Side-chain swaps in a minibinder against GTPase Der

The target is the KH-like domain of GTPase Der from Rhodopirellula baltica.

Target sequence: SRVSTGELNRILRAAIEQHPPAMYQGRRPKIFYATQVSTEPPTVVVMCSDPKALTHDYQRYLIGWMRDHLPFGEVPIKLYMQQRS

Starting binder sequence: MKLKLFKLNKKQKKAFKKFKKTQKKKVKNRLKAIKKKYKEDGSDIDLLQYKAMKKFADDLFDFVEKNEDKDYISEDIYEFIDEVLEMFDEVLE

Predicted complex (target, then binder):
Amino acid sequence: SRVSTGELNRILRAAIEQHPPAMYQGRRPKIFYATQVSTEPPTVVVMCSDPKALTHDYQRYLIGWMRDHLPFGEVPIKLYMQQRS
Amino acid sequence: MKLKLFKLNKKQKKAFKKFKKTQKKKVKNRLKAIKKKYKEDGSDIDLLQYKAMKKFADDLFDFVEKNEDKDYISEDIYEFIDEVLEMFDEVLE
Repeated sequence: SRVSTGELNRILRAAIEQHPPAMYQGRRPKIFYATQVSTEPPTVVVMCSDPKALTHDYQRYLIGWMRDHLPFGEVPIKLYMQQRS
Repeated sequence: MKLKLFKLNKKQKKAFKKFKKTQKKKVKNRLKAIKKKYKEDGSDIDLLQYKAMKKFADDLFDFVEKNEDKDYISEDIYEFIDEVLEMFDEVLE
């Protein structure tokens, strides 16, 4: 399945508002937006300031949120964090 | 998200308005190129869109680091992000 970029980001921002990422080395990581880059399996790339600050536990939280609120079904959801080039 | 811009002076607000105008033009041109390429040979539209979104993210990061050196991304910036994301969604129609 594919979702619109607007719907994806509306759902992800709700997740971040509900449970913001923790401070890392005195700064809170910034999450700009996400895009879906594949459908089989659903694959989402998150553009952020510091992927290291977005822990595996936080990424698991985001994946669970996406599974609960987006029509990706029961297949694995792949999530990647992408920083400035 | 309910985060707000830290207090921008008049110069910073002017810089943001100029940044928005430039980015909308860049994004429109990239989307035209993607649409043309996809029509010509059925190129992987997801990859082309990802590359364009990555370039927008790089420019956005540079603007935020220069002008919003706080822990937050402002609501005004998220509103602009939403506007640009809507432009990308129109290509997928």

All structures and outcomes described here are predicted by a model; none comes from an experiment.

Problem: With the starting binder as the template, what do Asp46→Met and Leu60→Val in its second helix do?

Solution: The calculation slightly favors this variant, which becomes the template. Asp46 forms a salt bridge with target Arg2, whereas Met46 lies against target Arg2 and the stretch from Gln36 to Thr39. Val60 keeps target Phe32 but loses Tyr33. Methionine's broader contact may outweigh the losses, though neither swap is tested alone.

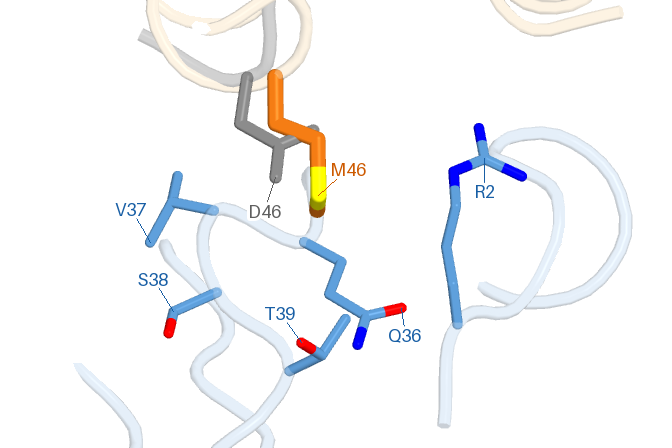
Asp46→Met beside target Arg2 and Gln36 to Thr39, with the old side chain gray, the new one orange and target residues blue. These views use one predicted model apiece and draw its polar contacts as dashes; a bond that most other predictions lack is treated as absent in the text.

Problem: What follows from Met46→Gly, Phe61→Glu and Val64→Lys in helix 2, plus Ile81→Leu in helix 3?

Solution: The variant is strongly disfavored, and no reliable binding arrangement emerges. Glycine removes the methionine side chain, while charges replace nonpolar groups that meet target Phe32 and Lys30. Either could undermine packing, as could reshaping Ile81 beside target Tyr33.

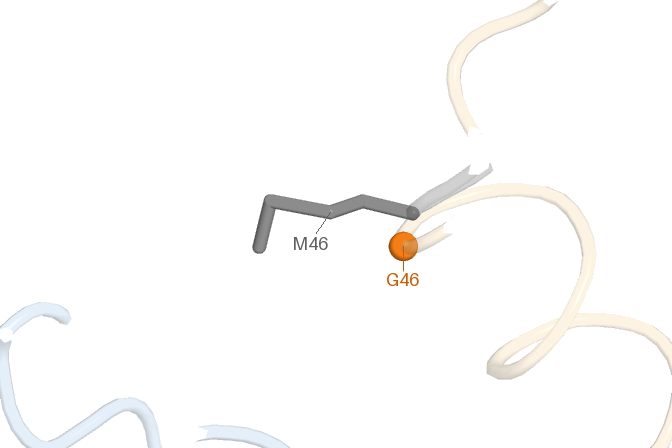
Met46→Gly, with the old binder laid onto the new pose.

Problem: How does helix 2 take Met46→Tyr, Gln49→Leu, Lys54→Glu and Phe61→Leu?

Solution: The calculation heavily disfavors the set and cannot place the binder with confidence. In the template, Lys54 meets target Gln82, and Phe61 rests against target Phe32, Ser49 and Arg84. Losing that ring, or fitting a rigid one in place of flexible Met46, may be responsible.

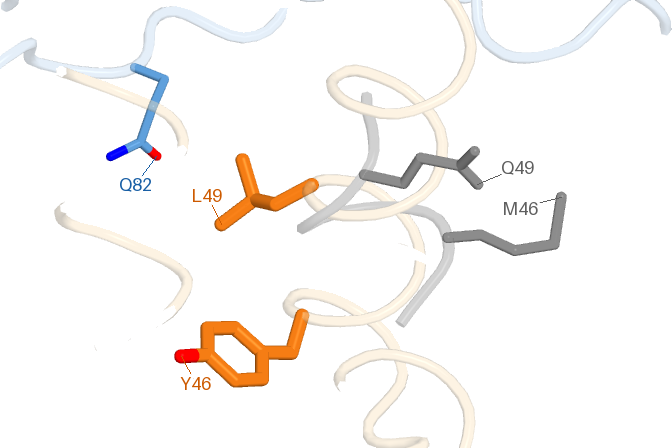
Met46→Tyr and Gln49→Leu with target Gln82, the old binder overlaid on the new pose.

Problem: What if Ala57→Gly and Val64→Ser in helix 2 accompany Tyr72→Thr and Ile73→Pro in the following loop?

Solution: This variant is sharply disfavored, its placement uncertain. The template's Ala57 sits against target Tyr33 and Met47, and its Ile73 against target Lys30 and Phe32. Glycine loosens a backbone and proline constrains it, but the cause cannot be singled out.

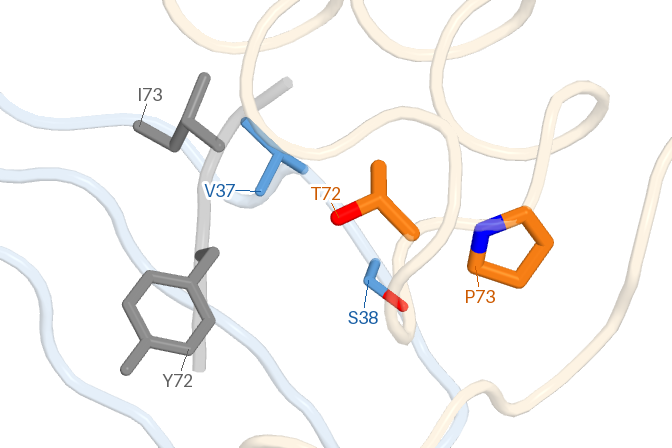
Ile73→Pro and Tyr72→Thr with target Val37 and Ser38, the old binder overlaid on the new pose.

Problem: How do Ala57→Phe, the loop swap Lys70→Glu, and Leu85→Met and Asp89→Trp in helix 3 fare?

Solution: They are strongly disfavored, and the binder docks differently. Asp89's hydrogen bonds to target Thr5 and Gly6 disappear, and Trp89 lies against target Arg2, Ser38 and Thr39. Met85 makes only glancing contact, while Glu70 pairs with target Lys30. Aspartate suits the exposed backbone at the start of a target helix, so its loss plausibly removes an anchor.

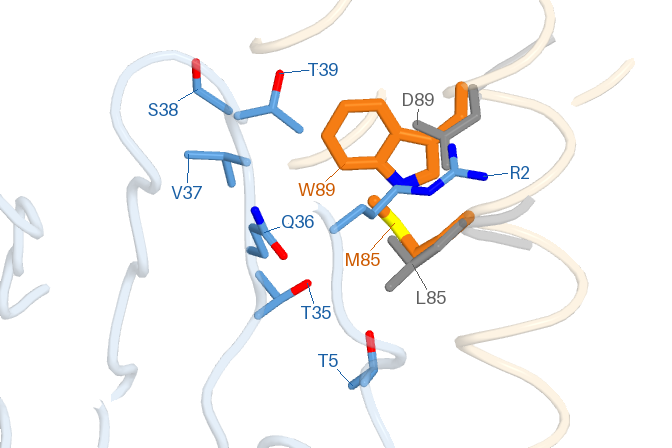
Asp89→Trp and Leu85→Met with target Arg2, Thr5 and Thr35 to Thr39, the old binder overlaid on the new pose.

Problem: What comes of Tyr50→Ala and Asp62→Ile in helix 2?

Solution: The calculation disfavors the pair. Tyr50 covers the target's strand residues Thr35, Val37, Val45 and Met47 and hydrogen-bonds to its Gln82; alanine reaches only Val37. Ile62 gives up a salt bridge to target Arg84. Both losses probably matter.

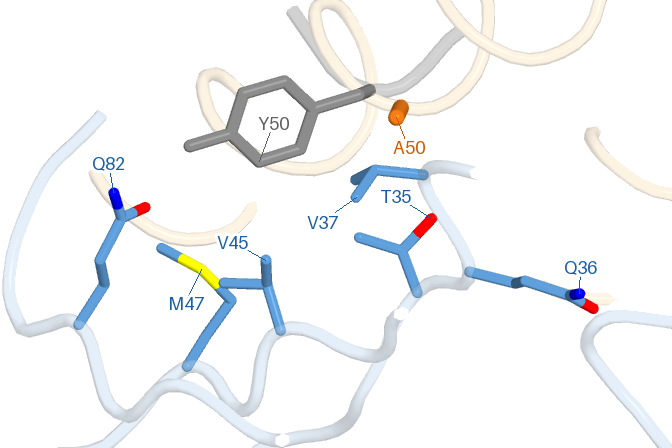
Tyr50→Ala among target Thr35, Val37, Val45, Met47 and Gln82.

Problem: What happens with just the loop swaps Tyr72→Val and Ile73→Pro?

Solution: The variant is disfavored by a wide margin and has no dependable pose. Tyr72 only grazes target Lys30, while Ile73 nestles against target Lys30 and Phe32. A branched residue followed by proline may distort this loop.

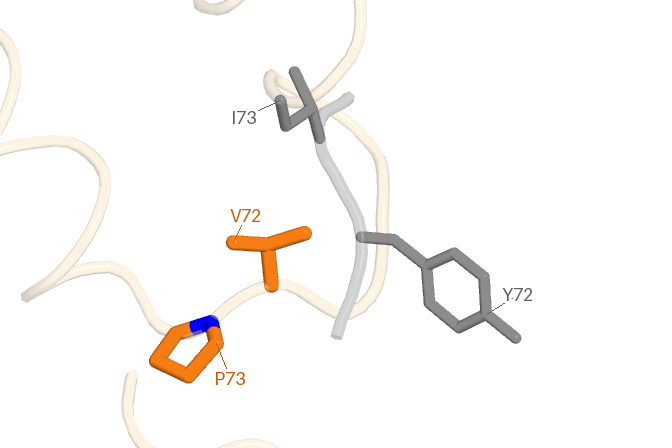
Ile73→Pro and Tyr72→Val, with the old binder laid onto the new pose.

Problem: How does Tyr50→Ile in helix 2 combine with Asp89→Thr in helix 3?

Solution: The combination is strongly disfavored. Ile50 retains only target Val37, and Thr89 makes no lasting contact where aspartate holds target Ser4, Thr5 and Gly6. Being nonpolar seems insufficient to reproduce tyrosine's reach, although the penalty cannot be divided between the swaps.

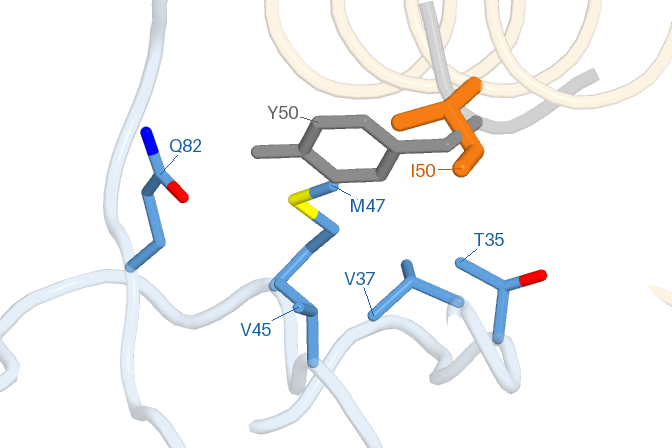
Tyr50→Ile among target Thr35, Val37, Val45, Met47 and Gln82.

Problem: What do Gln49→Phe, Asp58→Asn and Phe61→Tyr do along helix 2?

Solution: The calculation favors this variant, and it becomes the template. Phe49 merely brushes target Arg2. Asn58 keeps target Arg84 and the bond to the Ser85 backbone but loses the bond to that serine's side chain, and Tyr61 keeps phenylalanine's partners. These contacts hardly explain the gain; binder Lys70 shifting from target Lys30 to Gly26 and Arg27 may contribute.

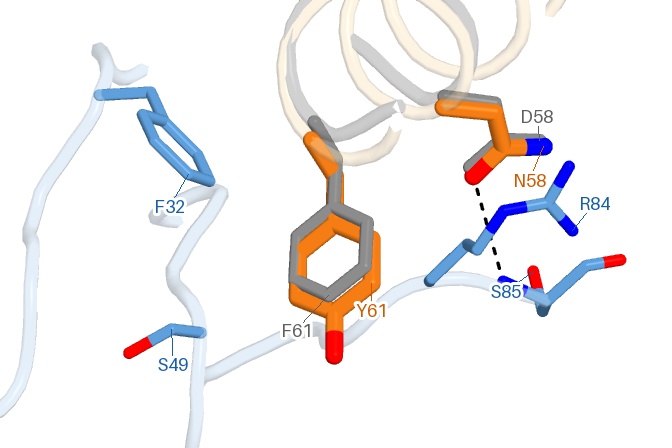
Phe61→Tyr and Asp58→Asn beside target Phe32, Ser49, Arg84 and Ser85.

Problem: What about Met46→Gly and Phe49→Ile, with Tyr72→Glu and Ile73→Leu in the loop?

Solution: These are heavily disfavored. Gly46 abandons target Arg2, Val37, Ser38 and Thr39, and binder Tyr50 loses its bond to target Gln82. Leu73 preserves isoleucine's contacts, and positions 49 and 72 are peripheral, making the missing methionine the likeliest cause.

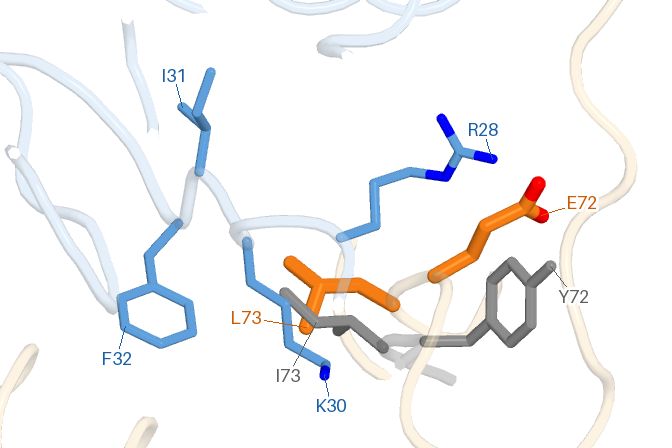
Ile73→Leu and Tyr72→Glu near target Arg28, Lys30, Ile31 and Phe32.

Problem: Where do Ala33→Glu in helix 1 and Asp71→Asn in the loop lead?

Solution: The calculation is indifferent, so the template stays. Binder position 33 is off the interface either way. Asn71, like aspartate, touches target Arg28 and hydrogen-bonds to its backbone, suggesting that this contact needs no negative charge.

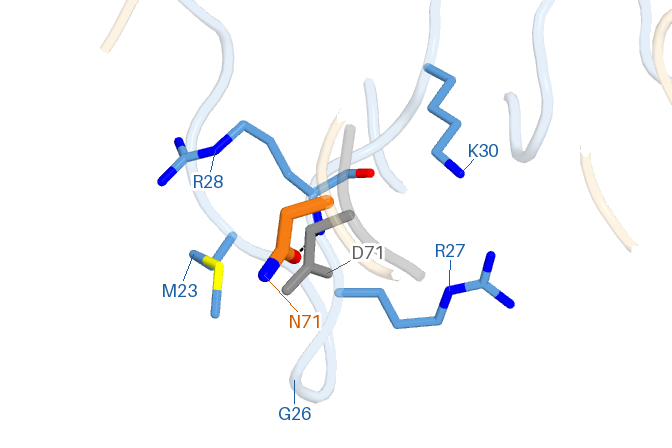
Asp71→Asn near target Gly26, Arg27, Arg28 and Lys30.

Problem: How does the template respond to Met46→Glu, Asn58→Asp, Tyr72→Thr and Ile73→Pro?

Solution: The result is strongly disfavored. Glu46 trades methionine's broad packing for a salt bridge with target Arg2, while Asp58 regains a bond to target Ser85. Pro73 still meets target Lys30 and Phe32, but binder Asp69 loses its backbone bond to that lysine. Reduced packing and a disturbed loop are both plausible causes.

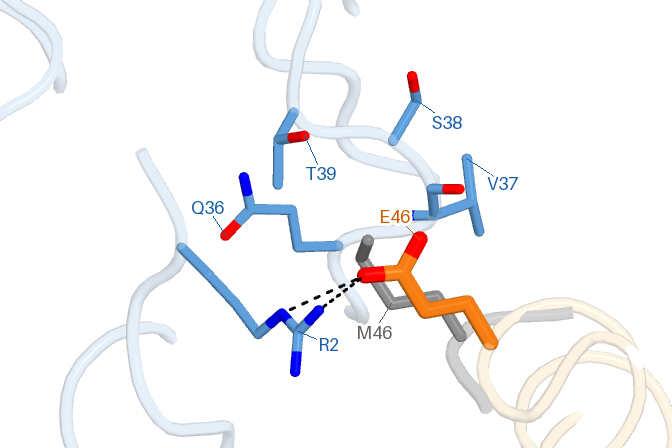
Met46→Glu beside target Arg2 and Gln36 to Thr39.

Problem: What is the effect of Phe49→Thr, Lys54→Leu, Asp71→Glu and Asp89→Tyr, spread from helix 2 to helix 3?

Solution: The calculation sharply disfavors them, and the binder settles in another orientation. Leu54 meets target Val45, Glu71 loses target Arg28, and Tyr89 leaves target Thr5 and Gly6 for Arg2 and Gln36. This again fits an anchoring role for Asp89, without isolating it.

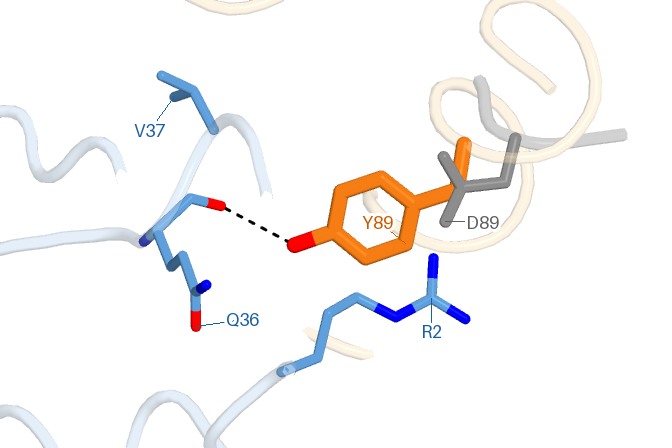
Asp89→Tyr with target Arg2, Gln36 and Val37, the old binder overlaid on the new pose.

Problem: What if Met1→Gln at the binder's tip joins Asn58→Asp, Tyr61→His and Tyr72→Ser?

Solution: The variant is neither favored nor disfavored, and is not kept. His61 holds tyrosine's contacts with target Phe32, Ser49 and Arg84, and Asp58 behaves like asparagine. Gln1 stays off the target, and Ser72 only skims target Lys30. Position 61 apparently accepts several flat rings.

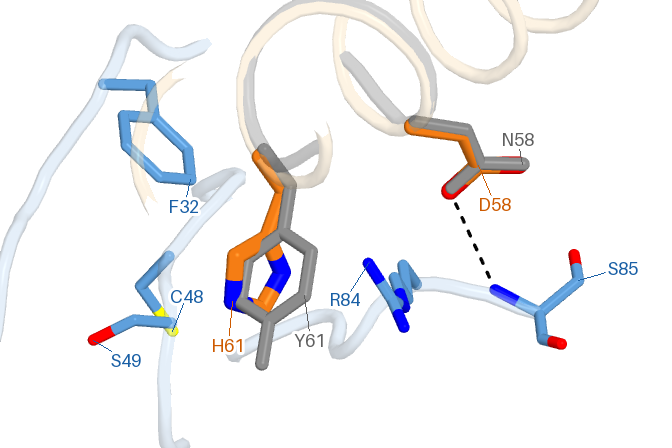
Tyr61→His and Asn58→Asp beside target Phe32, Ser49, Arg84 and Ser85.

Problem: How do Thr22→Ile in helix 1, Val64→Ser in helix 2, and the loop swaps Asp71→Asn and Tyr72→Ser fare?

Solution: They are slightly favored and enter the template. Ser64 stays against target Phe32 and replaces valine's packing against target Lys30 with a hydrogen bond. Asn71 keeps the bond to the target Arg28 backbone, Ser72 remains peripheral, and Ile22 makes no steady contact. A hydroxyl suits lysine's charged tip, but its share of the gain is unknown.

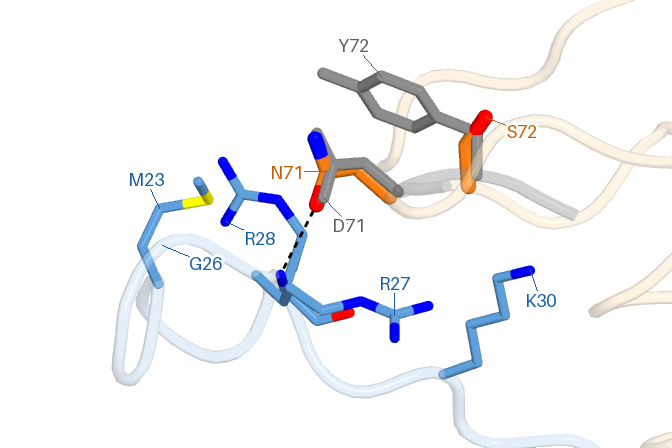
Asp71→Asn and Tyr72→Ser near target Gly26, Arg27, Arg28 and Lys30.

Problem: What do Lys55→Ile and Ala57→Gly in helix 2, with Ile73→Pro, do to this template?

Solution: The variant comes out about level, and the template stands. Position 55 makes no steady contact. Gly57 keeps the backbone hydrogen bond to target Tyr33 but loses alanine's packing, and Pro73 keeps target Lys30 while losing Phe32. Those contacts appear dispensable here.

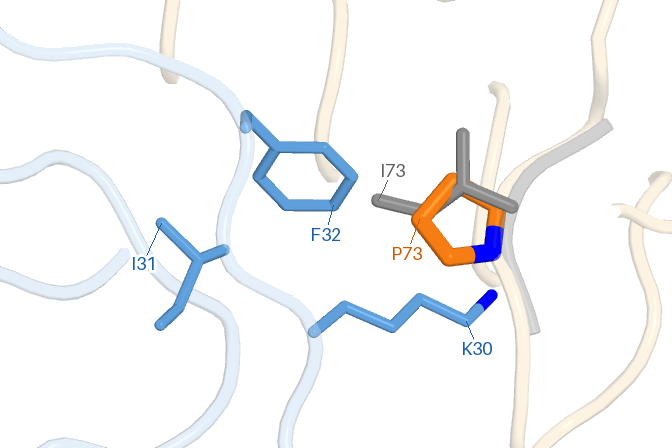
Ile73→Pro beside target Lys30, Ile31 and Phe32.

Problem: And what of Ala57→Gly and Ile73→Pro by themselves?

Solution: Again the calculation shows no real preference, and nothing is carried forward. The same packing is lost, so Lys55→Ile seems unimportant. The disfavored Pro73 variants all have threonine or valine at position 72; serine may accommodate a neighboring proline more easily, though other positions differ too.

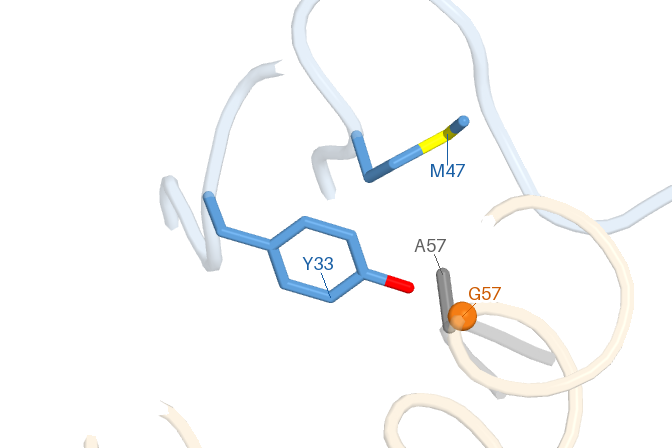
Ala57→Gly beside target Tyr33 and Met47.

Problem: What results from Asn58→Trp in helix 2, Ile73→Met in the loop and Leu85→Gln in helix 3?

Solution: The set is strongly disfavored, with the binder repositioned. Trp58 spreads over target Phe32, Met47 and Gln82 to Arg84, and Met73 moves to target Tyr33. Gln85 exchanges leucine's packing against target Thr5, Asn9 and Tyr33 for hydrogen bonds elsewhere. Added bulk or polarity may be incompatible with the template's fit.

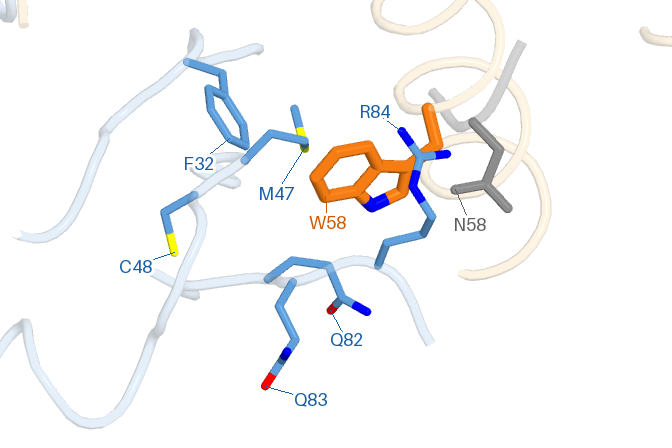
Asn58→Trp with target Phe32, Met47 and Gln82 to Arg84, the old binder overlaid on the new pose.

Problem: How do Met46→Gly, Asn71→Asp and Ile81→Met turn out?

Solution: The calculation heavily disfavors them and finds no trustworthy arrangement. Earlier templates tolerate Asp71, so suspicion falls on removing Met46 from target Arg2 and Gln36 to Thr39, or on altering Ile81 against target Phe32 and Tyr33.

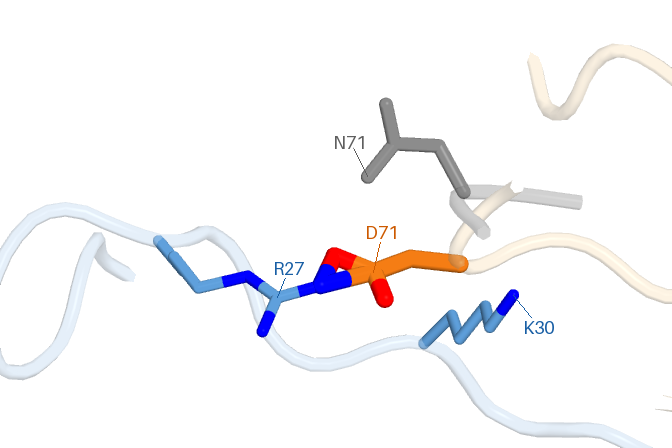
Asn71→Asp with target Arg27 and Lys30, the old binder overlaid on the new pose.

The best design overall carries Thr22→Ile, Asp46→Met, Gln49→Phe, Asp58→Asn, Leu60→Val, Phe61→Tyr, Val64→Ser, Asp71→Asn and Tyr72→Ser. The calculation strongly favors it over the start and predicts its interface confidently.

Final binder sequence: MKLKLFKLNKKQKKAFKKFKKIQKKKVKNRLKAIKKKYKEDGSDIMLLFYKAMKKFANDVYDFSEKNEDKNSISEDIYEFIDEVLEMFDEVLE

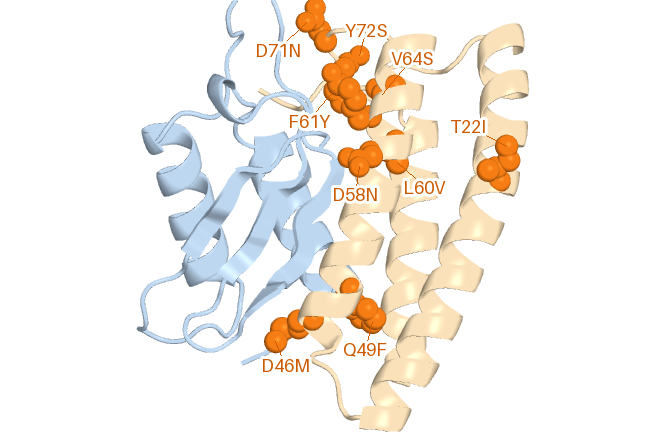
The final complex, with the target pale blue, the binder pale orange and side chains that differ from the start as orange spheres.

The predictions favor a binder that covers the target's strands with nonpolar and aromatic side chains, although every lesson here is inferred from grouped swaps. That means flexible Met46 against target Arg2 and Gln36 to Thr39, and Tyr50 spanning target Val37, Val45 and Met47 while bonding to Gln82. It also means a flat ring at position 61 by target Phe32 and Arg84, with binder Met53, Phe56, Ile81 and Leu85 around target Tyr33 and a small residue at position 57.

Around this patch, the predictions favor polar anchors: Asp89 at target Thr5 and Gly6, Asp62 by target Arg84, and asparagine or aspartate at binder positions 58 and 71 to meet the target backbone. Ser64 offers target Lys30 a hydrogen bond, and Asp82, never varied, pairs with target Arg13.

They disfavor variants that replace Met46, Tyr50 or Asp89, put large rings at positions 57 or 58, or place threonine or valine just before Pro73.